The starting design is a helical minibinder of 88 residues that lays its second helix across loops and strands of a bacterial VOC domain-containing protein. All structures and outcomes here are computed predictions, untested by experiment.

Target sequence: MGKGLIHHIEIYVSDLKRSIEFWGWFLEELGYSPYQKWESGQSWKIEDTYIVFVQTEERFLDVSYHRCRVGLNHLAFHSSSRLHVDEMTNKLKAKGIDILYPDKHPFAGGDEYYAVFFEDPDRIKVELVAP

Starting design: RPLTRAERRRLRREYRATQAAKARVQRQLAAAEAALRAAGGKSERLKVLIKHYHNRLNDLEDLLKEFEQVAASGSAEEQLKLYKKLKQ

A model of the two together, with the target as the first chain:
Amino acid sequence: MGKGLIHHIEIYVSDLKRSIEFWGWFLEELGYSPYQKWESGQSWKIEDTYIVFVQTEERFLDVSYHRCRVGLNHLAFHSSSRLHVDEMTNKLKAKGIDILYPDKHPFAGGDEYYAVFFEDPDRIKVELVAP
Amino acid sequence: RPLTRAERRRLRREYRATQAAKARVQRQLAAAEAALRAAGGKSERLKVLIKHYHNRLNDLEDLLKEFEQVAASGSAEEQLKLYKKLKQ
Repeated sequence: MGKGLIHHIEIYVSDLKRSIEFWGWFLEELGYSPYQKWESGQSWKIEDTYIVFVQTEERFLDVSYHRCRVGLNHLAFHSSSRLHVDEMTNKLKAKGIDILYPDKHPFAGGDEYYAVFFEDPDRIKVELVAP
Repeated sequence: RPLTRAERRRLRREYRATQAAKARVQRQLAAAEAALRAAGGKSERLKVLIKHYHNRLNDLEDLLKEFEQVAASGSAEEQLKLYKKLKQ
């Protein structure tokens, strides 16, 4: 076991059904598998790390996520290659998901930093980056 | 409901602050890039910092677009949603 590696991340989402449709597809494309499911949550796992999505209670929905506020700015995932990033970019577009920073893509993170950026249903920024 | 005068003033102030922050990050990025060139392109610290400044710049550009889209819509409802997000 790696020391201090992330064991899991738990993300509260505004609409669980919508979010698990997006995240389930994306994470499974990256090699994650469904892990646990219950009435207000569902998770996906790869090796010893898992990611959980939980339905936010109604009383907390009045303030939505924004990546510039205190909290999570974005999540970045490893891609195996620049080709894999391109394949995922095409799949995202085919699903009607807009790519962020289209004028800079695939170098929106800087020269030689090959990545695709997009949003989940709550506008959490997601990054898939090649070595 | 229509925005109050205070709400409209706050949105204008935040837009200008976002423009100023973008200009600062552009200068920071340029300086870090110059430092990396001076180091022969061989500083991991500077490469990580440059990536951070690109992310920061991208977020500020997104926020400016959000302000502009909401203003162009003429929708008081959309402007109030943006105001609430920024109020913290």

On that helix, Lys51 rests against the target's Tyr113 and His54 against its Gly109 and Gly110. A polar stretch follows, in which Asn55 and Asn58 make hydrogen bonds while Asp59, Glu61, Asp62 and Glu66 pair with the target's Lys125, Lys104, Arg67 and Arg123, respectively. The binder's C-terminal end lies beside the target's His66 and Arg69. Each trial is compared with the baseline, the best design up to that point.

The first trial changes the binder's asparagine 55 to glutamate, and predicted binding stays about the same. Hydrogen bonds to the target's Asn73 and Lys125 disappear, and the new carboxylate sits near the target's likewise negative Glu127. Both changes look unfavorable, so the contacts do not explain the tolerance. Asn55 stays.

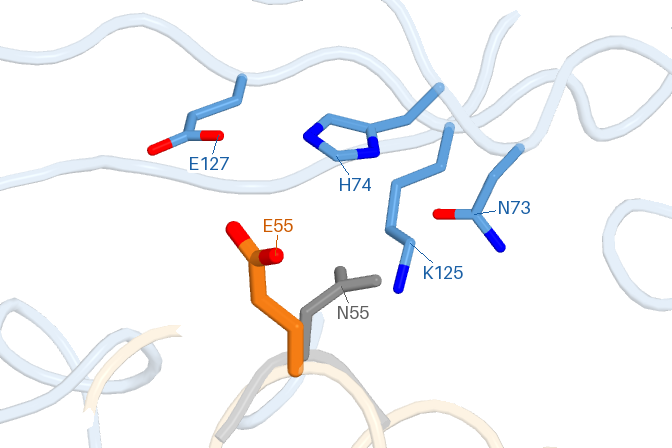
Asparagine 55 to glutamate, with the old side chain gray, the new one orange, and the target's Asn73, His74, Lys125 and Glu127 blue. Throughout, dashed lines are the polar contacts of just the one model drawn; a bond that most other predictions lack is treated as absent in the text.

Changing aspartate 59 to leucine together with aspartate 62 to methionine is predicted to impair binding severely. Asp59 had engaged the target's Asn73 and Lys125, and Asp62 its Arg67 and Tyr101. The variant cannot be placed reliably on the target. Hydrophobic side chains probably leave these polar partners unsatisfied, although neither replacement can be blamed alone.

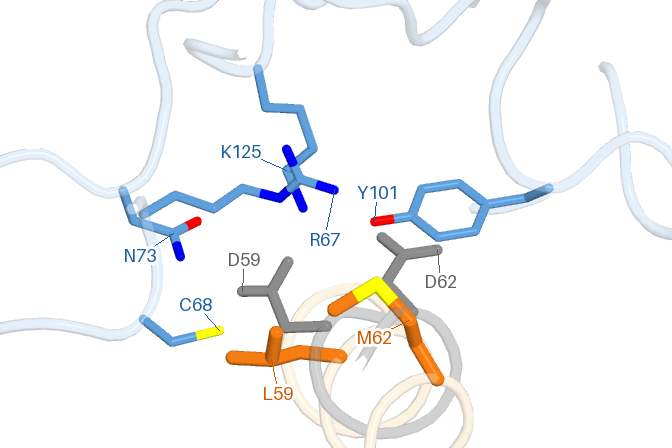
Aspartate 59 to leucine and aspartate 62 to methionine, with the target's Arg67, Asn73, Tyr101 and Lys125.

With asparagine 58 to glutamate, the prediction is greatly impaired binding. The asparagine lies against the target's Tyr101 and hydrogen-bonds to Lys104 and the backbone of Ala108. The variant has no dependable modelled position, but a longer side chain that cannot donate a hydrogen bond plausibly fits this spot poorly.

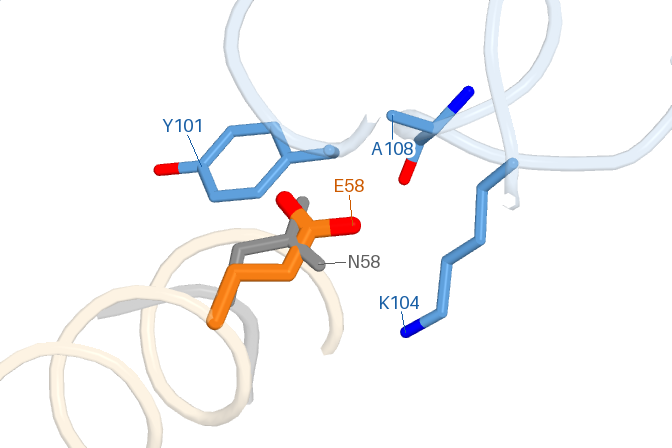
Asparagine 58 to glutamate, beside the target's Tyr101, Lys104 and Ala108.

Taking glutamate 66 to phenylalanine makes little difference to predicted binding. The glutamate's hydrogen bond to the target's His66 and salt bridge to Arg123 are lost, and the ring finds no lasting partner. The binder's Lys85 also no longer sits close to that positive arginine, which may offset the loss. The baseline is unchanged.

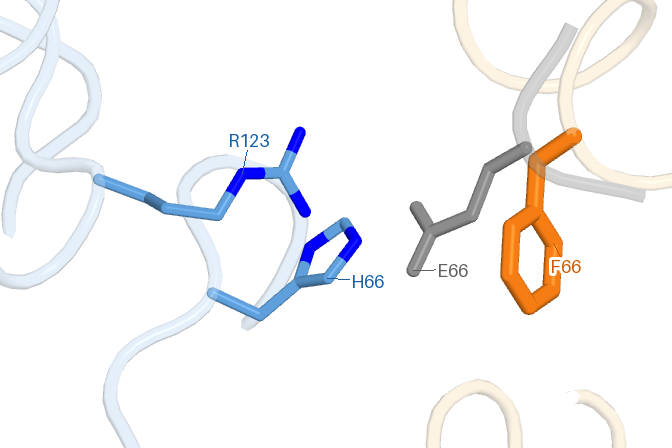
Glutamate 66 to phenylalanine, near the target's His66 and Arg123.

The replacement of lysine 51 to tyrosine is predicted to improve binding. Where lysine only leaned on the target's Tyr113, tyrosine packs against Gly109, Tyr113 and Glu127 and hydrogen-bonds to His74 and Glu127. A broad ring tipped with a hydroxyl seems to suit a site offering both packing surface and polar partners. The binder's Gln88 also gains a backbone hydrogen bond with the target's Arg69. Tyr51 enters the baseline.

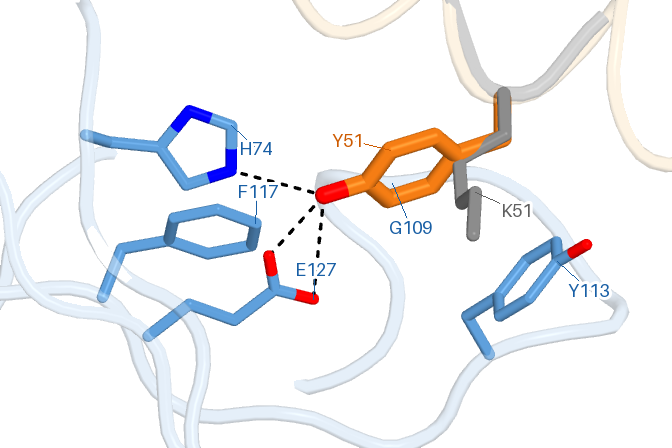
Lysine 51 to tyrosine, among the target's His74, Gly109, Tyr113 and Glu127.

The next trial combines leucine 36 to tyrosine with lysine 87 to phenylalanine, and modelled binding improves. Leu36, on the first helix, had no stable target contact, whereas tyrosine packs against and hydrogen-bonds to the target's Glu112. The binder's Lys47 gives up its salt bridge to that glutamate and settles against the target's Tyr113. Position 87 only grazes the target's Arg69 before and after. The contacts point toward Tyr36, but the replacements are not tested separately. Both are carried forward.

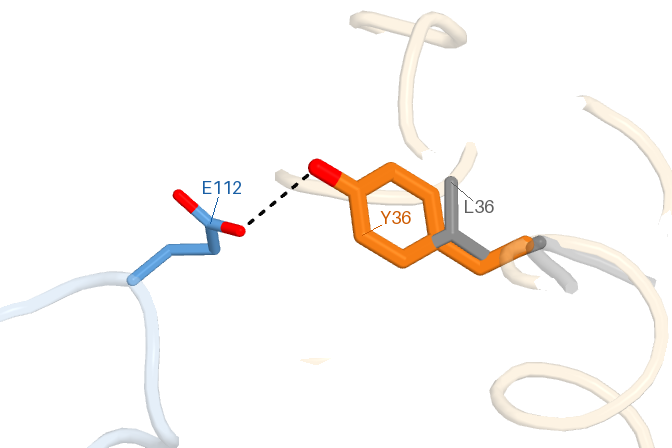
Leucine 36 to tyrosine, beside the target's Glu112.

Changing glutamate 66 to histidine is expected to impair binding. A hydrogen bond replaces the salt bridge to the target's Arg123, and the bond to the target's own His66 goes. The binder's Lys85 and Leu86 also lose backbone hydrogen bonds with the target's Arg69. Since phenylalanine was tolerated here, albeit on an earlier baseline, lost charge alone is an insufficient explanation. Glu66 remains.

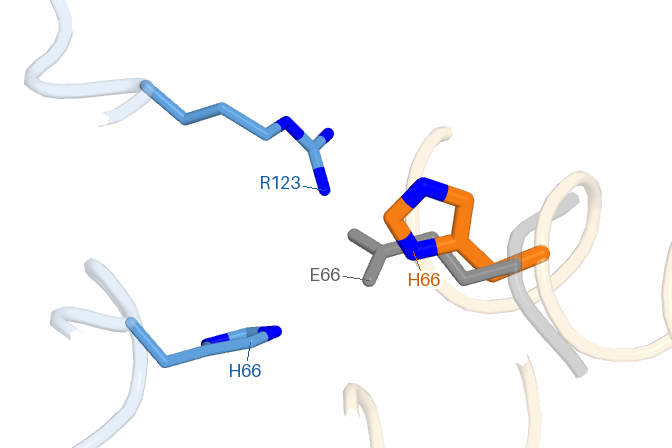
Glutamate 66 to histidine, with the target's His66 and Arg123.

For aspartate 59 to glutamine, binding is predicted to be impaired. Glutamine still touches the target's Cys68 and hydrogen-bonds to Asn73, but it cannot form the salt bridges that aspartate makes with Arg67 and Lys125. The binder's Asn55 loses its hydrogen bonds as well. A negative charge between these two positive groups appears to matter, and the aspartate is retained.

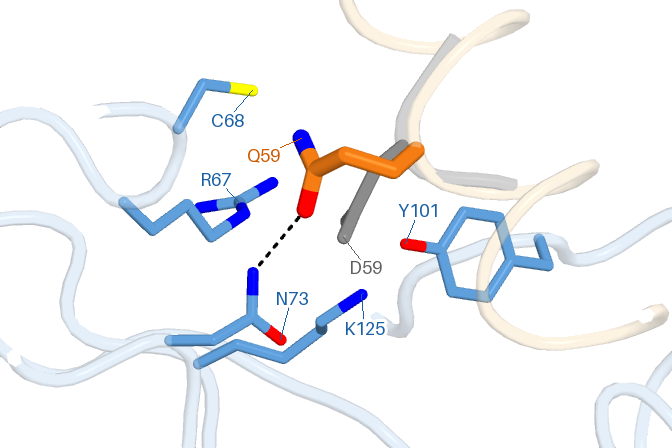
Aspartate 59 to glutamine, among the target's Arg67, Cys68, Asn73 and Lys125.

Pairing aspartate 62 to glutamate with lysine 85 to leucine leaves modelled binding essentially level. The longer acid keeps its packing against the target's Tyr101 but loses the hydrogen bond to it and the salt bridge to Arg67. Meanwhile, Leu85 nestles against the target's Ser64 and His66. A loss and a gain may cancel, though this trial cannot establish that. Neither replacement is kept.

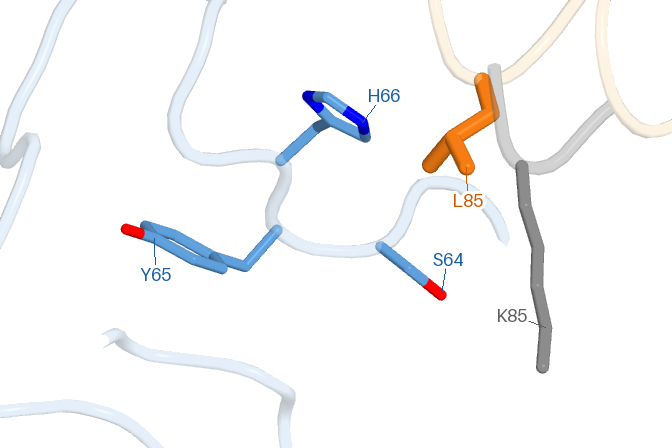
Lysine 85 to leucine, alongside the target's Ser64, Tyr65 and His66.

Together, aspartate 59 to tyrosine and glutamine 88 to tryptophan are predicted to impair binding greatly. Tyrosine hydrogen-bonds to the backbone of the target's Cys68 but forfeits the links to Arg67, Asn73 and Lys125, and the binder's Asn55 again loses its bonds. Trp88 makes no consistent contact. Although the binder's Asp62 picks up the target's Lys125, the outcome fits the other variants lacking Asp59. The tryptophan may also contribute, and both replacements are dropped.

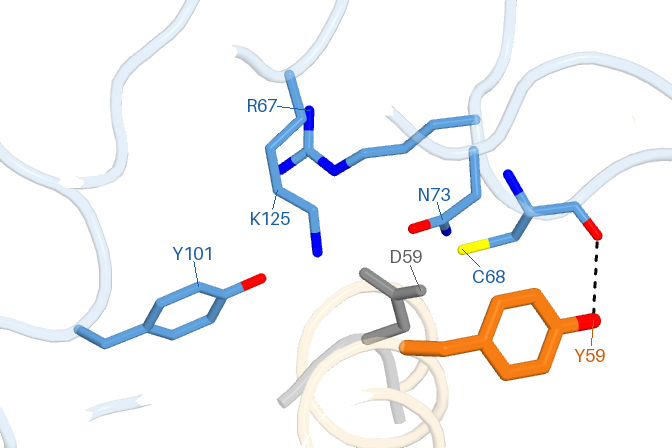
Aspartate 59 to tyrosine, with the target's Arg67, Cys68, Asn73 and Lys125.

Glutamine 88 to valine has no appreciable effect on predicted binding. In the baseline this terminal residue merely brushes the target's Val63, Ser64 and Arg69, and valine brushes only Val63. There seems to be little to lose, and the baseline stands.

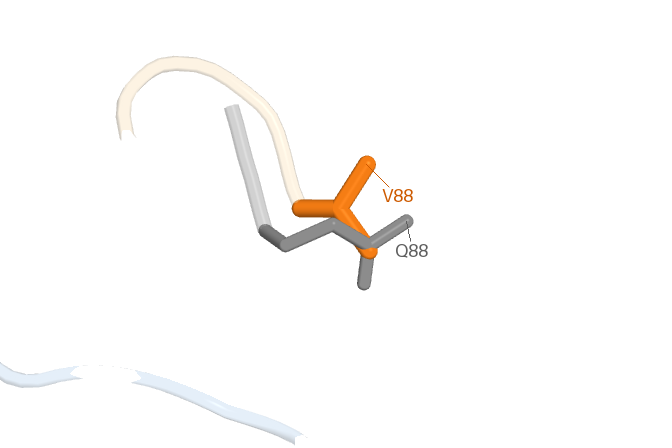
Glutamine 88 to valine, with no target residue near enough to be drawn.

A trial of leucine 63 to glutamate plus leucine 86 to valine impairs computed binding. Leu63 lay against the target's His66 and Cys68, which glutamate hardly reaches, and Val86 lacks the backbone hydrogen bond that Leu86 made with the target's Arg69. The binder's Asp62 also lets go of the target's Tyr101, and Glu66 loses its bond to the target's His66. Either replacement could be unsettling this end of the interface, and both leucines stay.

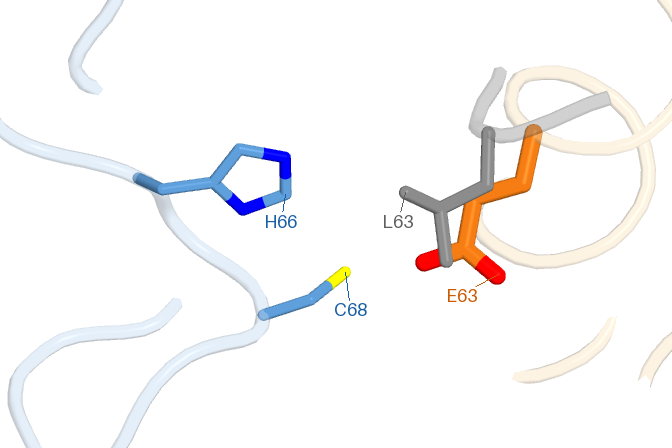
Leucine 63 to glutamate, near the target's His66 and Cys68.

Changing alanine 39 to lysine leaves predicted binding much as it was. Neither side chain holds a contact with the target from this position on the first helix, which probably accounts for the indifference. Alanine is kept.

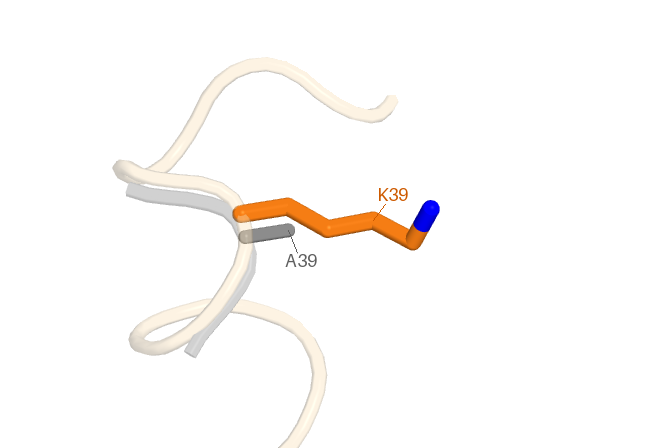
Alanine 39 to lysine, with no target residue close enough to show.

With glutamine 88 to isoleucine, expected binding hardly moves. Isoleucine only skims the target's Arg69. Elsewhere, the binder's Lys85 and Leu86 gain packing against the target's His66, while Asp59 and Leu63 lose theirs against its Cys68. This rearrangement brings no evident advantage, and the baseline holds.

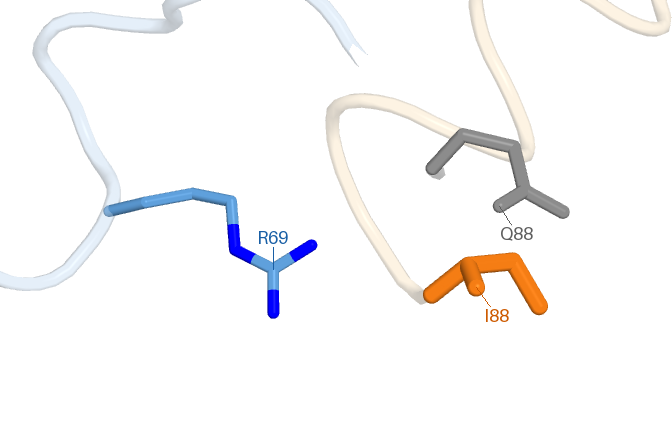
Glutamine 88 to isoleucine, beside the target's Arg69.

Lysine 85 to alanine is predicted to improve binding. The backbone hydrogen bond with the target's Arg69 persists, the new methyl group fits against its Ser64, and the binder's Leu86 meets its His66, although packing against Cys68 is lost. A small, neutral side chain may let the third helix sit more comfortably on this loop. Leucine made similar contacts earlier, but the accompanying replacement at position 62 obscures its effect. Ala85 joins the baseline.

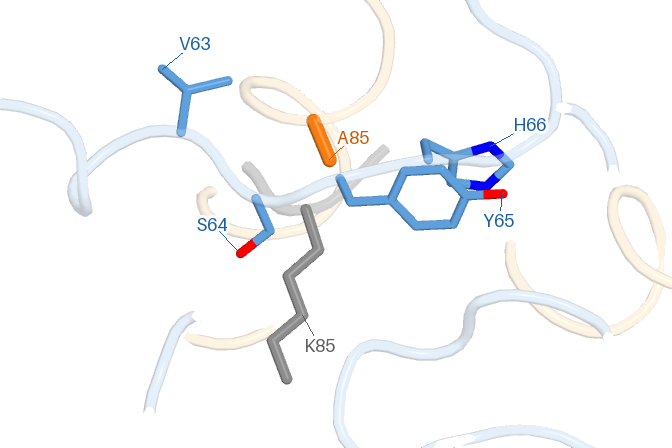
Lysine 85 to alanine, alongside the target's Val63, Ser64, Tyr65 and His66.

Asparagine 58 to isoleucine is predicted to impair binding sharply. Isoleucine packs against the target's Tyr101 and Lys104 but cannot hydrogen-bond to Lys104 or the Ala108 backbone. The binder's Asn55 loses its bonds too, and Ala85 parts from the target's Ser64. Taken with the glutamate result, this suggests that the site needs a compact amide able both to donate and to accept hydrogen bonds. Asn58 stays.

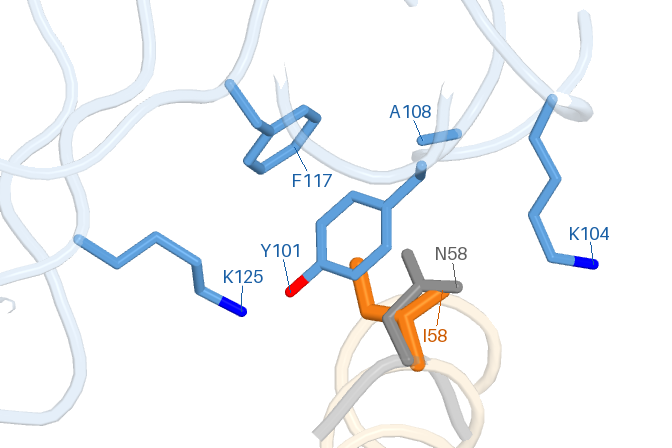
Asparagine 58 to isoleucine, among the target's Tyr101, Lys104 and Ala108.

The best design overall carries Tyr36, Tyr51, Ala85 and Phe87. It is predicted to bind far better than the start, with a confidently modelled interface.

Final design: RPLTRAERRRLRREYRATQAAKARVQRQLAAAEAAYRAAGGKSERLKVLIYHYHNRLNDLEDLLKEFEQVAASGSAEEQLKLYKALFQ

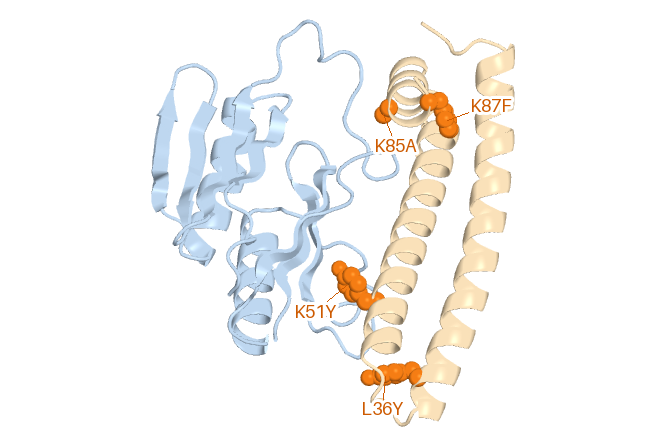
The final complex, with the target pale blue, the binder pale orange and the side chains that differ from the start as orange spheres.

Against this target, the predictions favor a second helix with a closely matched polar center. That means a short amide at binder position 58 for the target's Lys104 and Ala108 backbone, and aspartate at 59 between its Arg67 and Lys125. The best design also keeps acids at 61, 62 and 66, though the evidence is weaker: 61 is never varied, 62 changes only in pairs, and 66 tolerates phenylalanine but not histidine.

Around that center, they favor tyrosine at 51 to reach the target's His74 and Glu127, alanine at 85 against its Ser64, and the pair of Tyr36 and Phe87, with the tyrosine meeting its Glu112. Binder positions 39, 55 and 88 are indifferent to the replacements tried. The predictions argue against altering Leu63 and Leu86 together, and above all against trading the short polar side chains at 58 and 59 for longer or hydrophobic ones.